The target is peptide deformylase from the PVC group of bacteria, an enzyme that removes the formyl group from newly made proteins. Its site spans two regions: a pocket bordered by strands, and the exposed start of a helix.

Target sequence: MMKLKLCTYGNPVLREPAAPVAEITGKLKSLAEGMFEVMYAKKGLGLAAQQVGQTVQVCVIDVPPEADMDKQGGARLNPGVAMPLVMFNPALVEKRGSNNGSEGCLSVPELYAPVLRAEEVTVEYVDLAGERRRLTARGMLARAIQHEMDHLDGVLFVDRMSAIKKISLAGTLRRMKREMEERLGLGACPKGKY

Starting design, a 93-residue minibinder: FQQGEGGDLNAPKGAFFMFADFLREIRYHFKKLKKNPKANKKLLKELERLIKKQEKLFAKWLKNPYSKRITKRTFRNMNRADAKFGEIVRELQ

Predicted structure:
Amino acid sequence: MMKLKLCTYGNPVLREPAAPVAEITGKLKSLAEGMFEVMYAKKGLGLAAQQVGQTVQVCVIDVPPEADMDKQGGARLNPGVAMPLVMFNPALVEKRGSNNGSEGCLSVPELYAPVLRAEEVTVEYVDLAGERRRLTARGMLARAIQHEMDHLDGVLFVDRMSAIKKISLAGTLRRMKREMEERLGLGACPKGKY
Amino acid sequence: FQQGEGGDLNAPKGAFFMFADFLREIRYHFKKLKKNPKANKKLLKELERLIKKQEKLFAKWLKNPYSKRITKRTFRNMNRADAKFGEIVRELQ
């Protein structure tokens, strides 16, 4: 079992676009297993490979039943989708609608902000068996998929926050980045507009 | 990925906090921007108009929070005001 460590804001790996995988190897299956272990330990609903230092197109998602209920509480939003999910080489092929929802990220601890996402997405991906799959998701699952796929492009939810929230959280994010850069020995970086 | 507290921000309870927080923050930052001599005065006038409209829409929304029409208009104007604020800040960088 691969032992993985969570990468946090300021680590350059989080900004690296991920490379697609050509074949689902045993090593990639072990990576996905380790990613679930990190995700569950931190009580997350999704994780992307960059968050454990790997720049490959892999993400894992597990949205529990209680997070998949409509507002009325009477029905599951995605009853035909089994959890957990492992997605290799995911690609969004369709988006519909939009809604606001509060998002956080295990790699940006203790920060939450409203993010506007598509309400419904259709994603194509390769599963653990190497089979091509297509999935249409709504609600929290749709949000999780969009959030994790952003990671695979080096995009963080703080990039999608409102301009007001970006200003309100700028100081916290800059301190977080500086502290991580110092821990990694990256030296003084030019001041950015984060 | 983590789910934040409060659930669906389009439901009336979530929308209330979102609208109220936005107005509090944008008013605070608008006052600071007006004191900045480098800030584009034309854009500031437009932002002020959008903030005043947001205040009126929020007041109407409070009287009718389940109205989909009023909720949609209030979010639309909020997004416009936020975008204008972002434009002003980008020009100052």

Every structure and outcome here comes from computation, and none is measured in an assay. Mutations are always in the binder, and each candidate is built from and compared with the incumbent, the best design so far.

What happens when phenylalanine 1 goes to isoleucine and phenylalanine 75 to leucine?

Result: Predicted binding is reduced. Like Phe1, Ile1 hydrogen-bonds to the target's Leu45, Gly46 and Glu148 and rests against its Met140, Arg143 and His147. Leu75 still meets target Asn100, though binder Phe22 leaves target Ile164. The contacts explain little, but smaller side chains may fit less snugly.

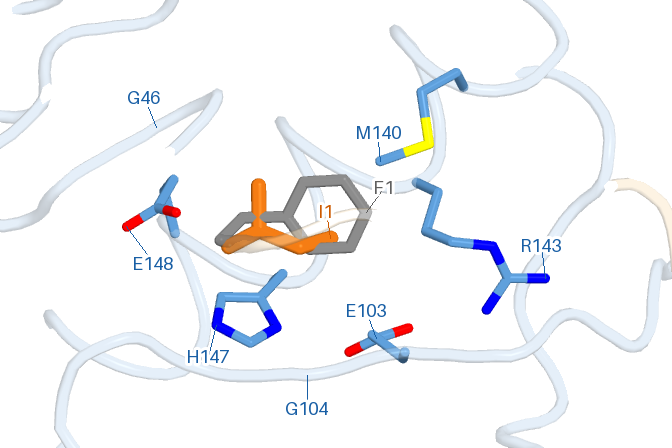
Phenylalanine 1 to isoleucine near Met140, Arg143 and His147, with the old side chain gray, the new one orange and target residues blue. These views use one predicted model apiece and draw its polar contacts as dashes; only those that persist from model to model count as bonds in the text.

How does a candidate fare with aspartate 82 to alanine and phenylalanine 85 to methionine, both in helix 3?

Result: It scores far below the incumbent, and no reliable placement emerges. Asp82 normally hydrogen-bonds to the backbone of target Ala163 and Ile164, capping the helix's free amide groups as alanine cannot. Phe85 covers those residues and target Ile167. Either loss could be responsible.

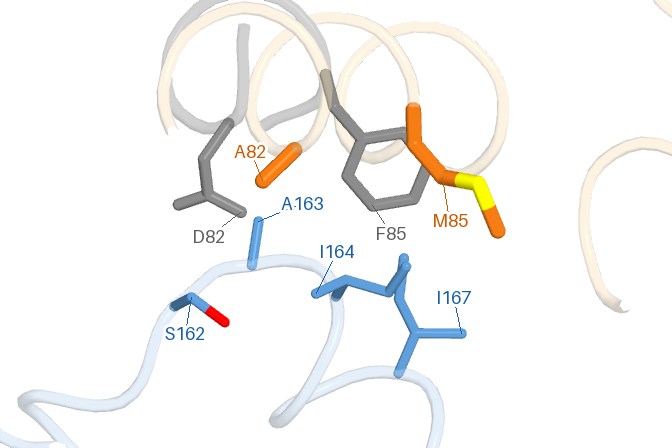
Aspartate 82 to alanine and phenylalanine 85 to methionine beside target Ala163, Ile164 and Ile167.

What about leucine 9 to serine, in a loop, with glutamate 25 to leucine, in helix 1?

Result: Predicted binding is improved, and this becomes the incumbent. Leu9 lay across target Asn100 to Ser102 and Pro114, whereas Ser9 hydrogen-bonds to target Asn99 and the Asn100 backbone. Leu25 trades a salt bridge with target Lys165 and a hydrogen bond to Ser168 for packing against Ile164 and Ser168. Both plausibly suit their surroundings: a polar group beside a strand edge, a hydrocarbon beside isoleucine.

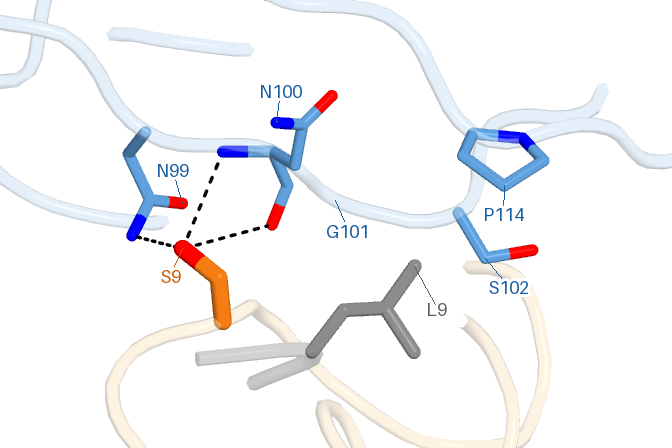
Leucine 9 to serine near target Asn99, Asn100 and Pro114.

What follows from glutamate 5 to phenylalanine, serine 9 to arginine and leucine 25 to glutamate?

Result: The candidate scores below the incumbent. Arg9 gives up serine's hydrogen bonds and merely grazes target Lys71. Glu25 regains the salt bridge to target Lys165 but leaves Ile164. Position 5 skims target Ser102 either way, so positions 9 and 25 are likelier causes.

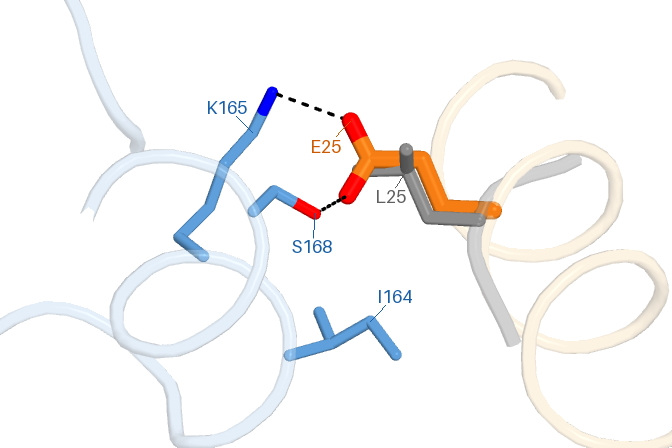
Leucine 25 to glutamate beside target Ile164, Lys165 and Ser168.

What do phenylalanine 22 to leucine and phenylalanine 75 to methionine do?

Result: They reduce predicted binding. Position 22 moves from target Ile164 to Pro114 and Lys165. Met75 drops the contact with target Asn100, and binder Ser9 loses its hold there too. The rings may help position both the helices and the loop.

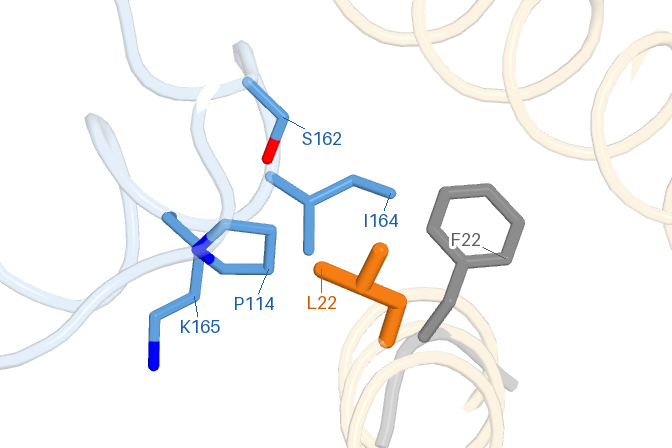
Phenylalanine 22 to leucine among target Pro114, Ile164 and Lys165.

Where does a candidate land with glutamate 5 to histidine, phenylalanine 75 to tyrosine and valine 89 to proline?

Result: It scores far below the incumbent. His5 remains peripheral, Tyr75 leaves target Asn100, and Pro89 loses valine's contact with target Ile167. Binder Leu25 also slips off target Ile164. Proline disrupts helical hydrogen bonding, so distortion of helix 3 is a plausible cause.

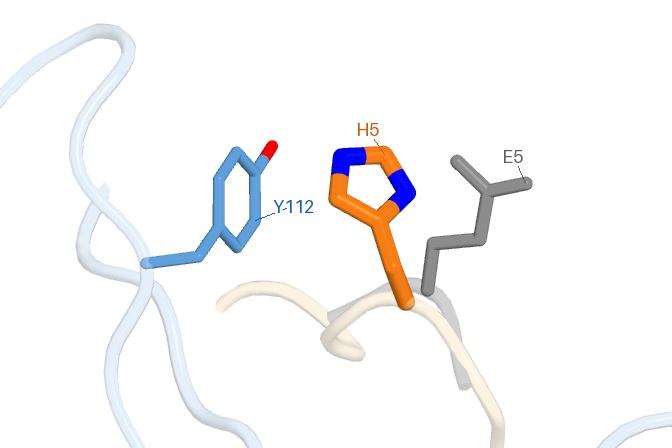
Glutamate 5 to histidine, shown with target Tyr112.

What is the effect of glutamine 3 to proline, glycine 6 to tyrosine and alanine 11 to aspartate?

Result: The candidate scores above the incumbent and replaces it, carrying all three mutations forward. Pro3, in the binder's first strand, keeps glutamine's contact with target Met140 and adds Leu45. Its rigid, nonpolar ring may suit those neighbors. Tyr6 makes no lasting contact, Asp11 brushes target Lys71, and binder Asp8 gains a hydrogen bond to target Asn99. No single mutation can be credited.

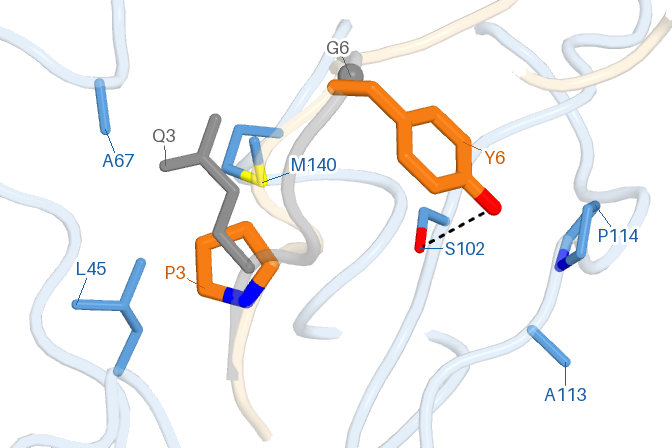
Glutamine 3 to proline and glycine 6 to tyrosine, with target Leu45, Ser102 and Met140.

How do phenylalanine 1 to methionine and serine 9 to asparagine compare?

Result: Predicted binding is reduced. Met1 keeps the backbone hydrogen bonds but no longer packs against target Leu45, Gly46 or Glu103. Asn9 still pairs with the target's Asn100 backbone, and swaps serine's other bond there for one to Asn99. A flexible chain may fill the pocket less fully than a ring.

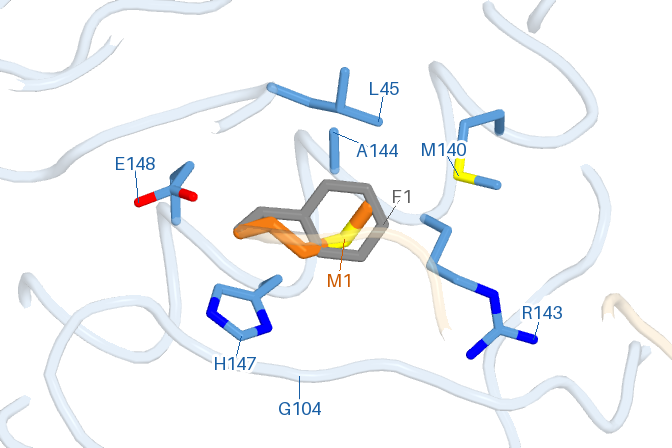
Phenylalanine 1 to methionine among target Leu45, Met140 and His147.

What comes of phenylalanine 1 to lysine with proline 3 to alanine?

Result: Predicted binding is sharply reduced. Lys1 loses the pocket's packing and hydrogen bonds, Ala3 hardly reaches target Leu45 and Met140, and binder Gln2 separates from target Gly104 and Tyr112. The cost of burying a charge probably helps dislodge the strand.

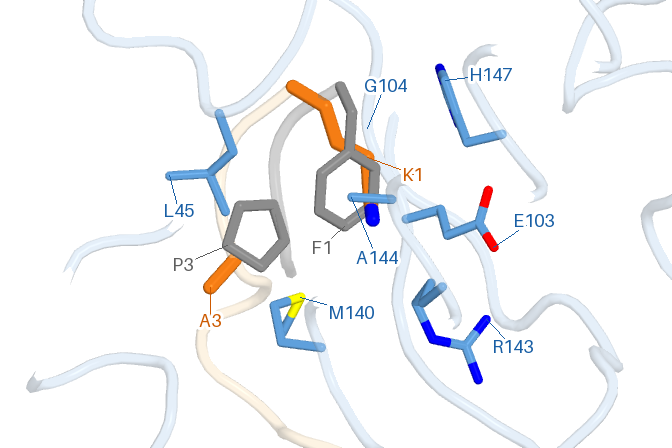
Phenylalanine 1 to lysine and proline 3 to alanine near target Leu45, Met140 and His147.

What if glycine 4 goes to aspartate, phenylalanine 22 to leucine and isoleucine 26 to lysine?

Result: The candidate scores far below the incumbent, with no dependable binding arrangement. Gly4 had paired with the target's Ser102 backbone, where a side chain may be awkward. Phe22 and Ile26 both covered target Ile164, an unpromising partner for a charged lysine. The effects cannot be separated.

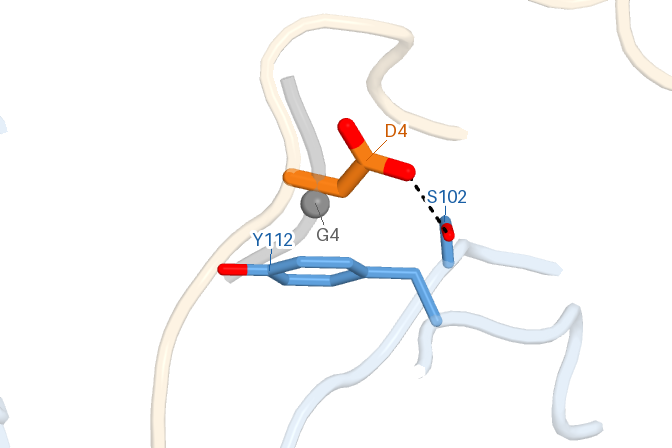
Glycine 4 to aspartate near target Ser102 and Tyr112.

How does proline 3 to phenylalanine fare alongside isoleucine 26 to threonine?

Result: Predicted binding is greatly reduced. Phe3 keeps target Met140 but loses Leu45, while binder Phe1 loses packing on target Gly46 and Gln2 its bond to target Tyr112. Thr26 still meets target Ile164, with less nonpolar surface. A displaced strand could contribute, though these modest changes hardly explain so large a drop.

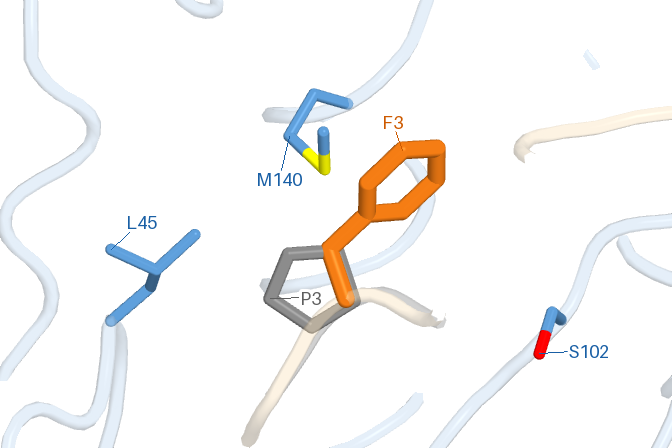
Proline 3 to phenylalanine beside target Leu45 and Met140.

What results from glutamine 2 to tyrosine, glycine 4 to asparagine and aspartate 82 to isoleucine?

Result: This candidate scores far below the incumbent, and the binder shifts position. Tyr2 packs against target Tyr112 instead of hydrogen-bonding to it. Asn4 also leans on Tyr112, losing glycine's pairing with target Ser102, and Ile82 leaves the target helix. New contacts between binder helix 1 and target Tyr40, Lys43 and Glu66 apparently cannot compensate.

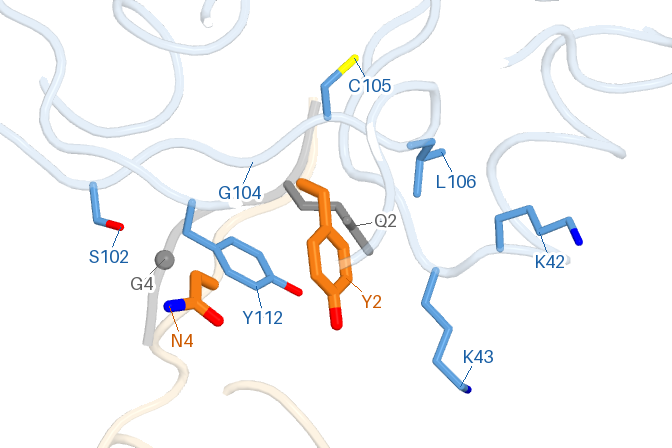
Glutamine 2 to tyrosine and glycine 4 to asparagine near target Ser102, Gly104 and Tyr112.

What do asparagine 10 to lysine and aspartate 82 to serine bring?

Result: They strongly reduce predicted binding. Lys10 turns a glancing contact with target Glu119 into a salt bridge, but sits near the like charge of Arg138. Ser82 only grazes target Ser162 to Ile164. Short and uncharged, it seems unable to replace aspartate's cap.

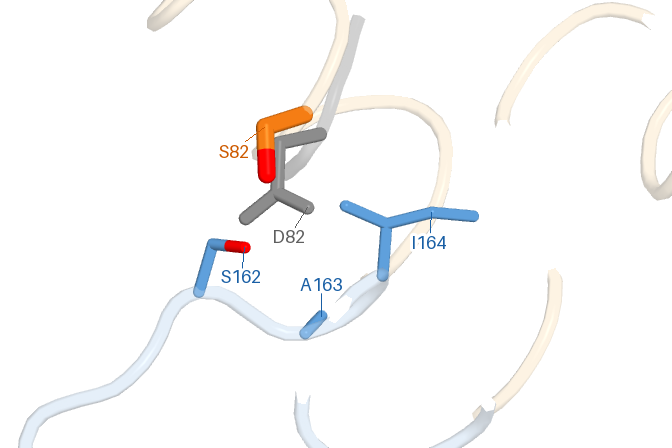
Aspartate 82 to serine beside target Ser162, Ala163 and Ile164.

What happens with phenylalanine 1 to tyrosine, leucine 25 to glutamine and phenylalanine 75 to asparagine?

Result: The candidate scores far below the incumbent. Tyr1 retains nearly all the pocket contacts, Gln25 keeps target Ile164 but loses Ser168, and Asn75 gains a hydrogen bond to target Asn100. The contacts leave the drop largely unexplained. Burying a hydroxyl or making the helices more polar may be costly.

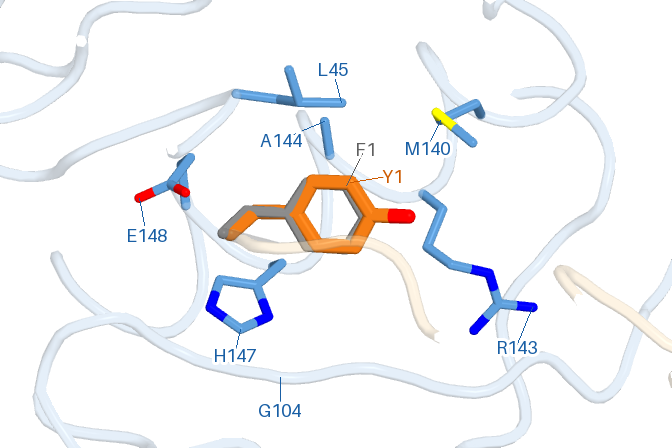
Phenylalanine 1 to tyrosine among target Met140, His147 and Glu148.

What about glycine 7 to leucine with aspartate 82 to isoleucine?

Result: Predicted binding is much reduced, and the binder's placement is uncertain. Gly7 had paired with the target's Ser102 backbone, which leucine may hinder, and isoleucine cannot accept the hydrogen bonds that Asp82 took from the target helix.

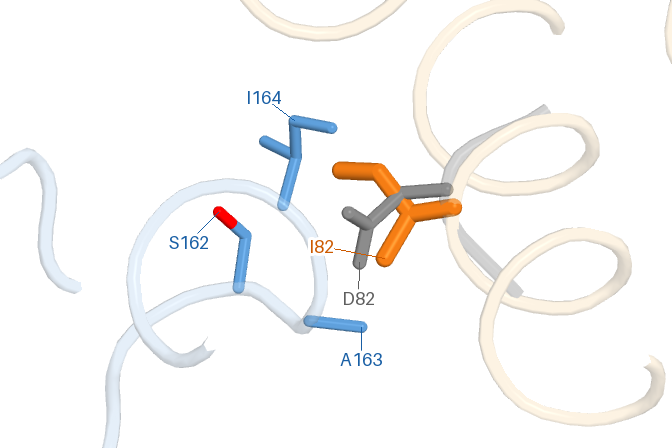
Aspartate 82 to isoleucine, laid onto the incumbent's pose, near target Ser162, Ala163 and Ile164.

The best design overall carries Pro3, Tyr6, Ser9, Asp11 and Leu25. It scores far above the start, with a confidently predicted interface.

Final sequence: FQPGEYGDSNDPKGAFFMFADFLRLIRYHFKKLKKNPKANKKLLKELERLIKKQEKLFAKWLKNPYSKRITKRTFRNMNRADAKFGEIVRELQ

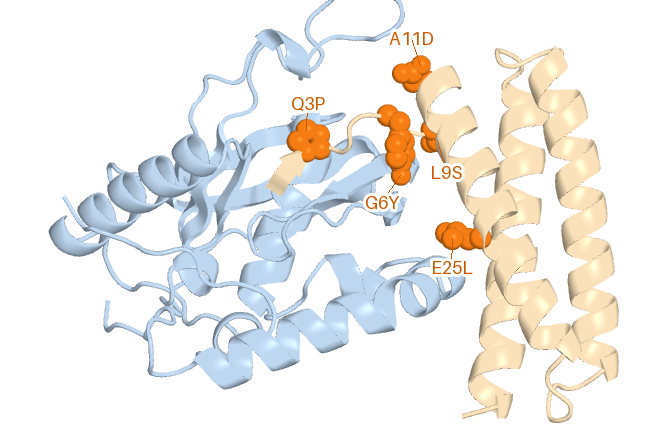
The final complex, with the target pale blue, the binder pale orange and side chains that differ from the start as orange spheres.

Because mutations came in groups, preferences at individual positions are inferences. In the pocket, the predictions favor binder Phe1 against target Leu45, Met140 and His147, followed by Gln2 and compact Pro3. Along the target strand from Asn99 to Ser102, they favor backbone pairing through Gly4 and Gly7 and a small polar Ser9. At the target helix, they favor Asp82 as a cap, with nonpolar Phe22, Leu25, Ile26, Phe85 and Val89 covering target Ile164 and Ile167.

Every candidate replacing Phe1, Phe75 or Asp82 scores below its incumbent. The predictions also argue against charge in the pocket or over target Ile164, side chains at the two pairing glycines, and proline within helix 3.